Client: The target is a response regulatory domain-containing protein, with this sequence: MRYSKQILLVEDDDLDMMMVESALTNLEVHNQLIMKRDSEDALDYLRNRSNVEPCFILLDWNIPKMNGEEFLTIVKADDRLKKIPVVILSTSNIREDIDKGFELGAAGYIVKSKDYEQSINTIGAIMKYWDLCEQPPSGG

The starting minibinder is: SLKLSPSELEALKEALRIVEAIRRYAEEYLRRFPESESARRLLGLLQAFVKNGMLSPDALENFMRKAIAVLKREAAAQ

Structure prediction before any mutation:
Amino acid sequence: MRYSKQILLVEDDDLDMMMVESALTNLEVHNQLIMKRDSEDALDYLRNRSNVEPCFILLDWNIPKMNGEEFLTIVKADDRLKKIPVVILSTSNIREDIDKGFELGAAGYIVKSKDYEQSINTIGAIMKYWDLCEQPPSGG
Amino acid sequence: SLKLSPSELEALKEALRIVEAIRRYAEEYLRRFPESESARRLLGLLQAFVKNGMLSPDALENFMRKAIAVLKREAAAQ
């Protein structure tokens, strides 16, 4: 069962945080959303072994303090943390930025849309995709 | 055709009242701060929230609290 699994969101924009919350509520997913406004607080959370390990990280590429590139590099270099899928959220649709994200080990890259419905649906599709990839086939 | 129990209907009515309260707050804010991108984004997000069927009174009260906090922080920074 994947209900109650944590999703870690690293994002400093209040409205984008609310958008992600809406996406998770809309999908009837029983995940707990953990929100951190910067990469250092997010790493502190991940490094604290008493915290529940997130099943998924949504990472805003442009966050304060340590940038998204450095955060992703650190996470993917750690033997325990590298197994957590990281999906980048960014306003940039430039191929160089997208390529860099995947080069560093991101599992996906979402371009944030001014149309919040589109962004909500895209996040939902990513969550559904990961659910199918992580679960063995079920006989119902 | 939609069938609702009396308690489901009452919850729906409450949710729609909260949606209207949020909308009116943001629109009143825009009358005072016509150039606010945050208020426009908030109205778009509320519309998306409602369109995706998130009409729980608890979820909408949480949304309202956060929406008001966002706009109050913006106004205080003016």
């Amino acid at each position: 069962m994947r209900y109650s699994k944590q999703i870690l969101l690293v994002e400093d924009d209040d409205l984008d945080m609310m958008m992600v919350e809406s996406a998770l509520t809309n999908l009837e997913v029983h995940n707990q959303l953990i929100m951190k406004r910067d990469s250092e607080d997010a790493l502190d959370y991940l490094r604290n072994r008493s915290n529940v390990e997130p099943c998924f990280i949504l990472l805003d590429w442009n966050i304060p303090k340590m940038n998204g590139e450095e955060f992703l590099t650190i996470v993917k270099a750690d033997d325990r943390l590298k197994k957590i899928p990281v999906v980048i959220l960014s306003t940039s649709n430039i191929r160089e930025d997208i390529d860099k994200g995947f080069e560093l080990g991101a599992a996906g890259y979402i371009v944030k849309s001014k149309d919040y419905e589109q962004s909500i649906n895209t996040i939902g599709a990513i969550m559904k995709y990961w659910d199918l990839c992580e679960q063995p086939p079920s006989g119902g | 055709s939609l069938k609702l129990s009396p308690s489901e209907l009452e919850a729906l009515k409450e949710a729609l009242r909260i949606v209207e309260a949020i909308r009116r707050y943001a629109e009143e804010y825009l009358r005072r701060f016509p150039e606010s991108e945050s208020a426009r984004r908030l109205l778009g997000l509320l519309q998306a929230f409602v369109k995706n069927g998130m009409l729980s009174p608890d979820a909408l009260e949480n949304f309202m609290r956060k929406a008001i906090a966002v706009l109050k922080r913006e106004a205080a920074a003016q």

Consultant: All structures and effects on binding here are computed by a model, not measured.

Client: What does the binder mutation K51R do?

Consultant: K51, on the binder's second helix, lies against the target's E117 and forms a salt bridge with it. The mutant performs about as well as the starting design in silico. Arginine keeps the salt bridge, so either positive side chain seems to serve. The starting design remains the parent, the best design so far, on which the next mutant is built.

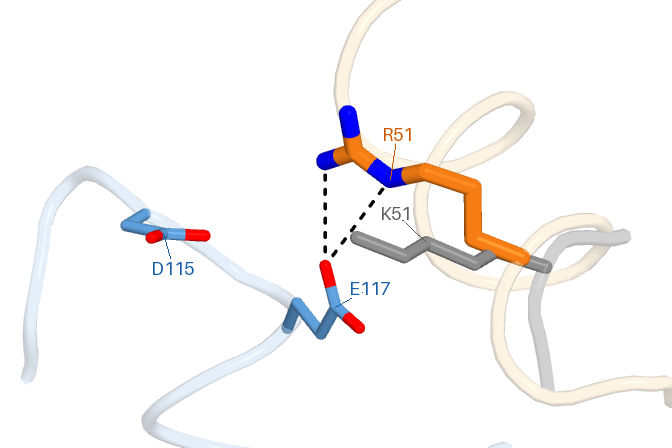
K51R beside target D115 and E117, with the old side chain in gray, the new one in orange and target residues in blue. Only one of the repeated predictions is pictured each time, with dashes for its possible hydrogen bonds; the description keeps to bonds found in a majority of the models.

Client: And L42Y, on the same helix?

Consultant: L42 rests on the target's L15. With tyrosine there, the design is a far poorer predicted binder. The model finds no reliable placement for it, so there are no new contacts to interpret, though the larger ring may be hard to accommodate. Leucine stays.

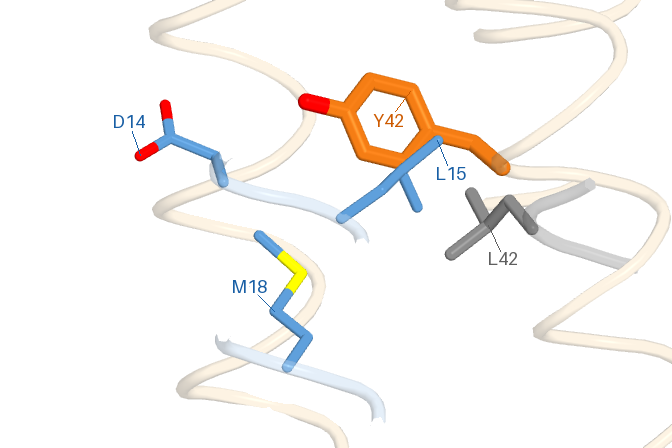
L42Y with target residues D14, L15 and M18.

Client: What about S56K?

Consultant: S56 sits in the loop between the binder's second and third helices and has no consistent contact with the target. This mutant outperforms the parent in silico by a wide margin. Lysine reaches the target's E28 and forms a salt bridge, so its length and charge probably both help. Elsewhere, binder F49 and M54 gain contact with target I120, while binder L45 loses target M18 and M54 loses target T25. S56K is carried forward.

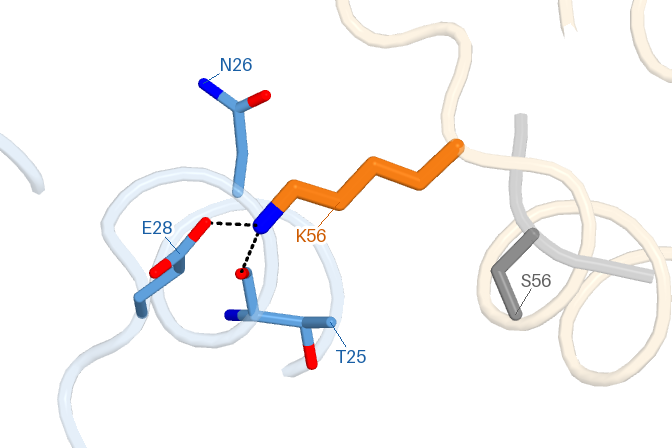
S56K with target residues T25, N26 and E28.

Client: How does N52L fare on that parent?

Consultant: N52, at the end of the second helix, only grazes the target's E117 and N121. The mutation makes binding more likely, by the model. Leucine settles against target E117 and I120, and a nonpolar side chain plausibly suits both the isoleucine and the carbon stretch of the glutamate. The parent now carries N52L and S56K.

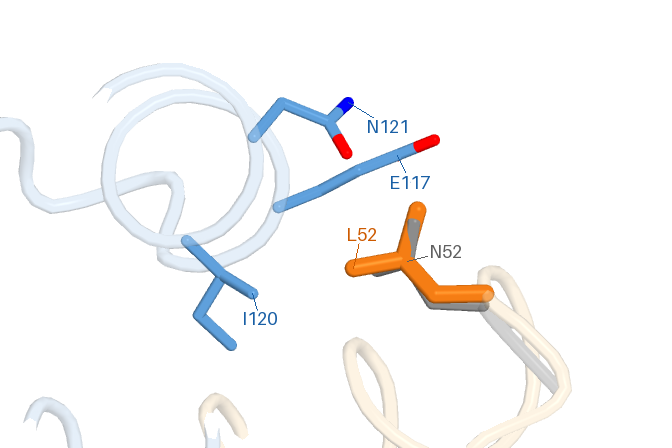
N52L with target residues E117, I120 and N121.

Client: What happens with L2P?

Consultant: L2 is in the loop at the binder's N-terminus, with no lasting target contact. Predicted binding is essentially unchanged. Proline makes no lasting contact either, which is probably why the swap matters so little. The parent stays.

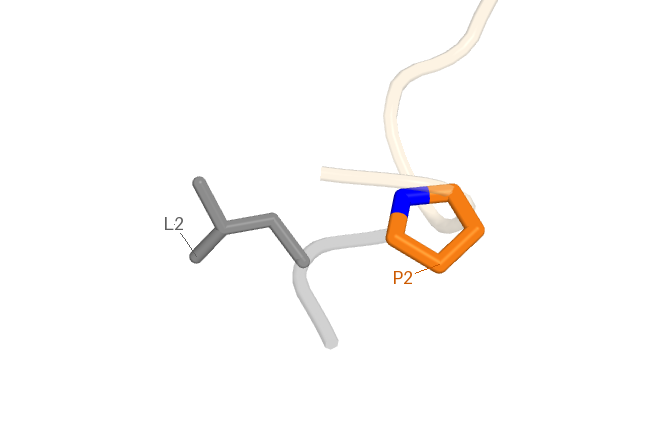
L2P, with the old binder laid onto the new pose and no target residue near enough to draw.

Client: And A59P?

Consultant: A59, early in the third helix, brushes the target's T25. The mutant comes out level with the parent in silico. Proline makes fuller contact with T25, to no evident benefit. It often disrupts helices, but a helix's first turn commonly tolerates it, which may apply here. Alanine is kept.

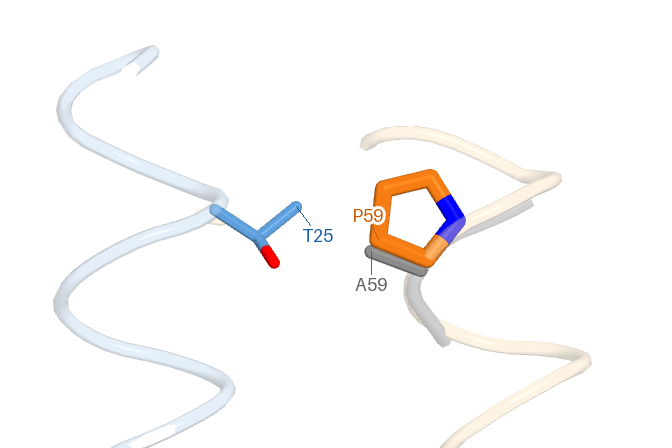
A59P beside target T25.

Client: What does R73K do?

Consultant: R73, farther along the third helix, forms a salt bridge with the target's D14. By the model, the mutant is about as likely to bind as the parent. Lysine has no regular contact with the target, which suggests that this salt bridge contributes little overall. The mutation isn't carried forward.

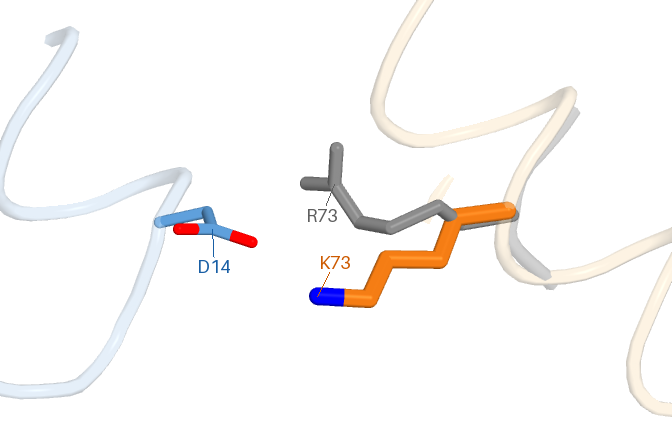
R73K beside target D14.

Client: How about F49Y and M54Q together?

Consultant: F49, on the second helix, touches the target's S22 and I120. M54, in the following loop, touches those two and target N26. The pair underperforms the parent in silico. Tyrosine still meets S22, and glutamine hydrogen-bonds to S22 and stays against N26, but neither reaches I120. Binder K56 loses its salt bridge to target E28, while binder L45 regains target M18. More polar side chains may suit the surface around I120 less well, though the cost can't be assigned to either mutation. Neither is kept.

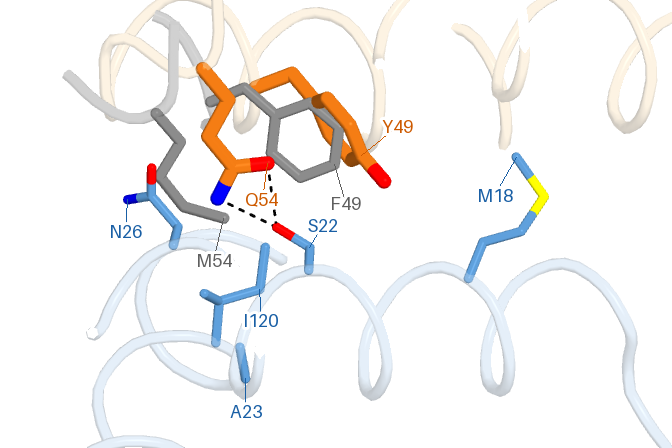
F49Y and M54Q with target residues M18, S22, A23, N26 and I120.

Client: What about K66L?

Consultant: K66, on the third helix, lies along the target's M18 and pairs with the charge of its E21. Leucine makes this a far poorer predicted binder. It touches target M18 and D14 but cannot form the salt bridge, and the bridge from binder K56 to target E28 also goes. Nonpolar contact apparently doesn't replace the charge here, so lysine stays.

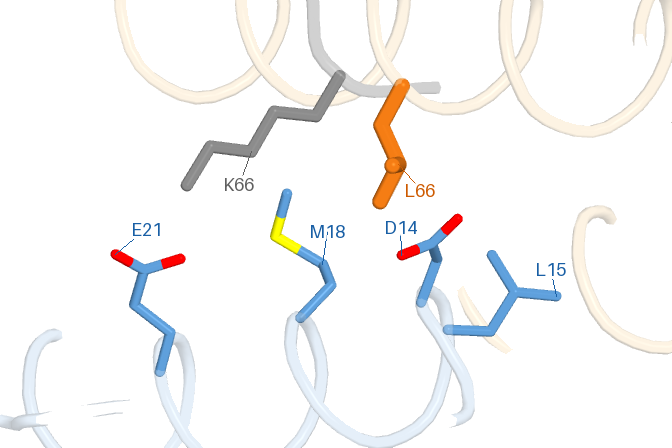
K66L with target residues D14, L15, M18 and E21.

Client: And L52D?

Consultant: The parent's L52 sits against target E117 and I120. The model rates the mutant far less likely to bind. It gives no trustworthy pose, so the reason is an inference from chemistry: aspartate removes a nonpolar partner for I120 and brings a negative charge near E117. Leucine is retained.

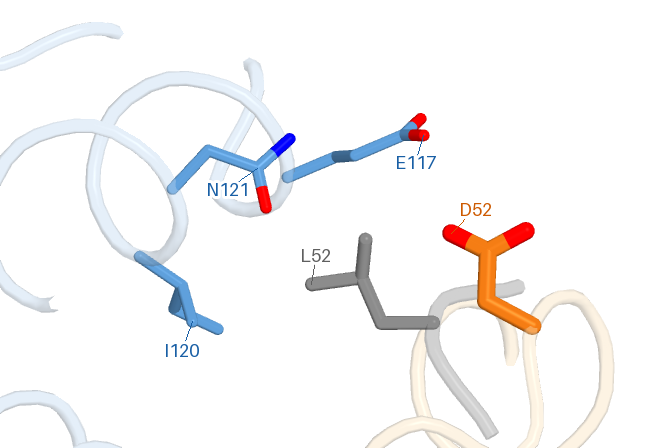
L52D laid onto the earlier design's pose, with target residues E117, I120 and N121.

Client: What comes of R41E with L42F?

Consultant: R41, on the second helix, forms salt bridges with the target's D13 and D16, leans on its L15 and Y116, and hydrogen-bonds to Y116. Binder L42 touches the same L15. In silico, the double mutant falls far below the parent. Its placement is too uncertain to give contacts. Glutamate would be expected to repel the two aspartates, and phenylalanine may be too bulky, but their effects can't be separated. Both are dropped.

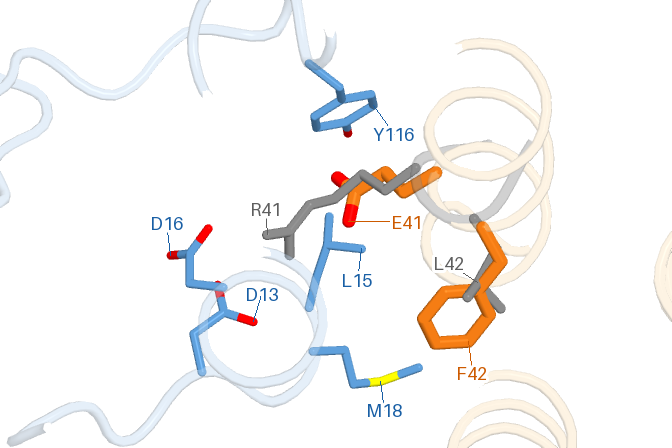
R41E and L42F with target residues D13, L15, D16, M18 and Y116.

Client: How does G53Q with K66H do?

Consultant: G53, in the loop after the second helix, only skims the target's N26, while K66 touches target M18 and bridges to target E21. The result is a much poorer predicted binder. Glutamine finds no stable partner, and histidine keeps M18 but loses the salt bridge. Binder R73 also ends up near the like charge of target R37. Histidine is mostly uncharged at neutral pH, so the result fits that of K66L, although losing a flexible glycine could contribute too. The parent is unchanged.

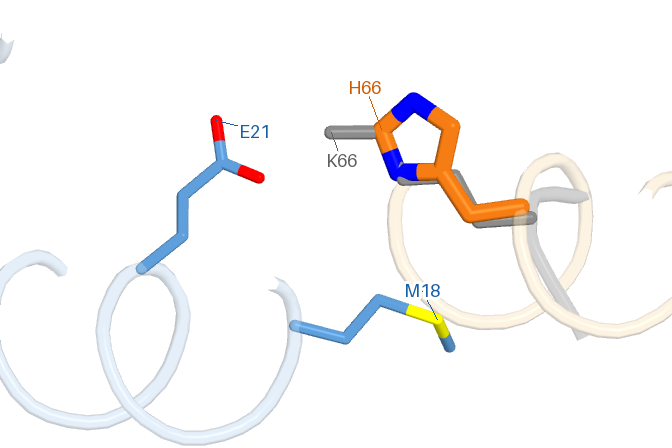
K66H with target residues M18 and E21.

Client: What about S38V?

Consultant: S38, near the start of the second helix, has only glancing contact with the target's L15. The model sees little difference between mutant and parent. Valine hardly reaches L15 either, so it probably buries little extra surface. Serine stays.

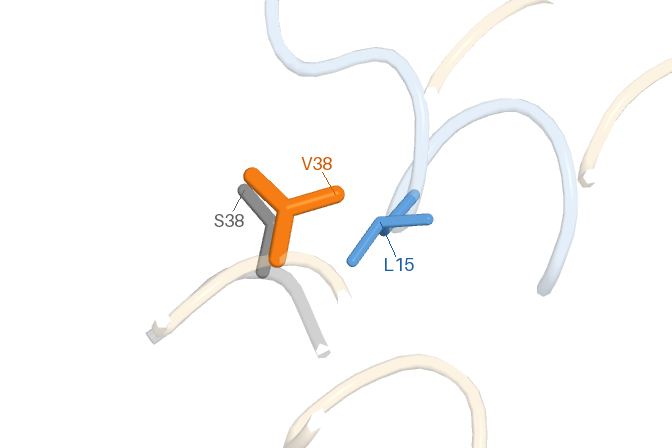
S38V beside target L15.

Client: What does L42Y do on the current parent?

Consultant: L42 still rests on target L15, now with N52L and S56K present. The mutant underperforms by a large margin in silico. This time there is a pose to read: tyrosine touches target L15 and M18, binder L45 also meets L15, and binder K56 loses its salt bridge to target E28. The ring may shift how the binder sits, so added local contact need not help. Leucine is kept again.

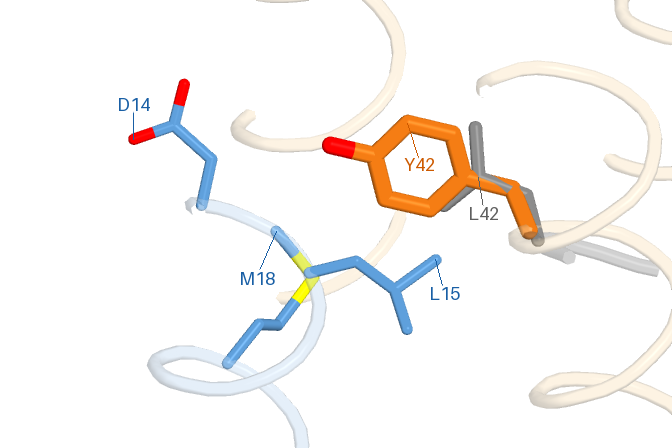
L42Y in this background, with target residues D14, L15 and M18.

Client: And R32K together with F49M?

Consultant: R32, on the first helix, has no persistent target contact, and F49 lies against target S22 and I120. Together the mutations give a better predicted binder. Lysine remains out of contact, and methionine only brushes S22 and I120. Binder L45 regains target M18, and binder R73 comes close to the positive R37 of the target. These contacts don't clearly explain the gain. A flexible methionine might let the helix settle better, but neither mutation is tested alone. Both pass into the new parent.

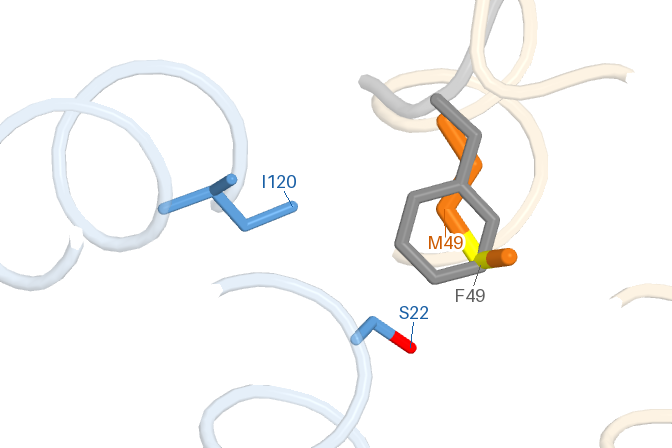
F49M with target residues S22 and I120.

Client: How about L45Y with A59Q?

Consultant: L45, in the middle of the second helix, nestles against the target's M18, M19 and Y116, and A59 lightly touches its T25. This mutant is less likely to bind than the parent, by the model. Tyrosine trades M18 for target L15 and hydrogen-bonds to target D16. Glutamine lies on T25 and hydrogen-bonds to the backbone of target S22. Binder V70 gains contact with L15, but binder R41 loses both its packing and its hydrogen bond with Y116. That disturbance may outweigh the new bonds, though neither mutation can be singled out. Neither is kept.

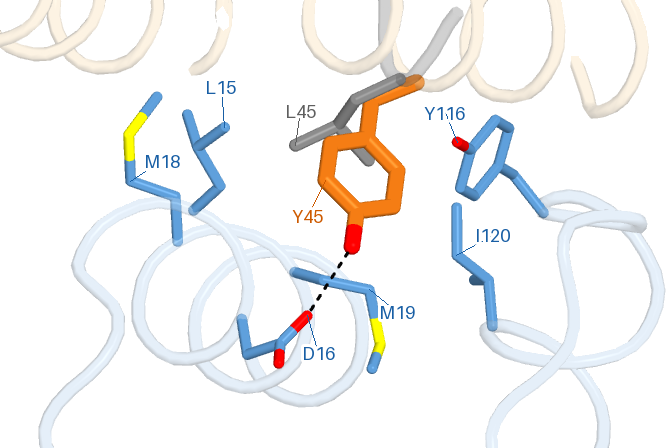
L45Y with target residues L15, D16, M18, M19, Y116 and I120.

Client: Which design ranks highest overall?

Consultant: The one carrying R32K, F49M, N52L and S56K, a far better predicted binder than the start, with a confidently modelled interface. Its sequence is: SLKLSPSELEALKEALRIVEAIRRYAEEYLRKFPESESARRLLGLLQAMVKLGMLKPDALENFMRKAIAVLKREAAAQ

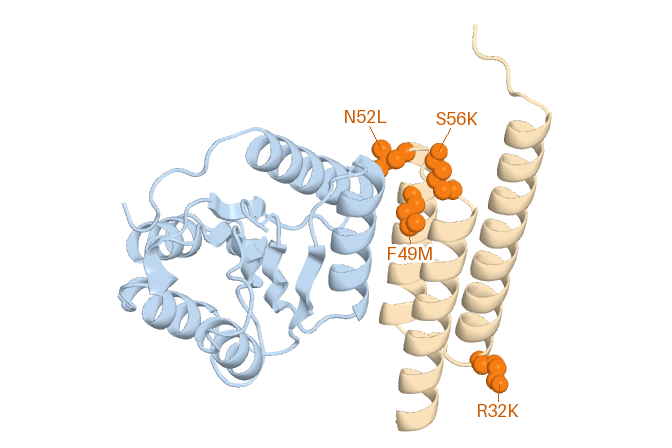
The whole final complex, with the target in pale blue, the binder in pale orange and side chains that differ from the start as orange spheres.

Client: So what does this target want from a binder?

Consultant: The predictions favor a nonpolar center bordered by positive charges. In the center, binder L42 meets target L15, binder L45 and F63 share target M18, and binder L45 and A48 share target Y116. Binder L52 and M54 cover target I120, with leucine preferred at 52 over asparagine and especially aspartate. Methionine at 49 is favored, but only on evidence that includes R32K.

Around that center, binder R41 pairs with target D13 and D16, binder K66 with target E21, and lysine or arginine at 51 with target E117. Lysine at 56 brings a large predicted gain, although its bridge to target E28 is not a steady feature of the final model. The bridge from binder R73 looks dispensable.

The predictions argue against tyrosine at 42, a negative charge at 52 and removing the charge at 66. Less certainly, since these come in pairs, they disfavor R41E with L42F, F49Y with M54Q, and L45Y with A59Q. They favor keeping the existing fit over adding contacts or hydrogen bonds that disturb it.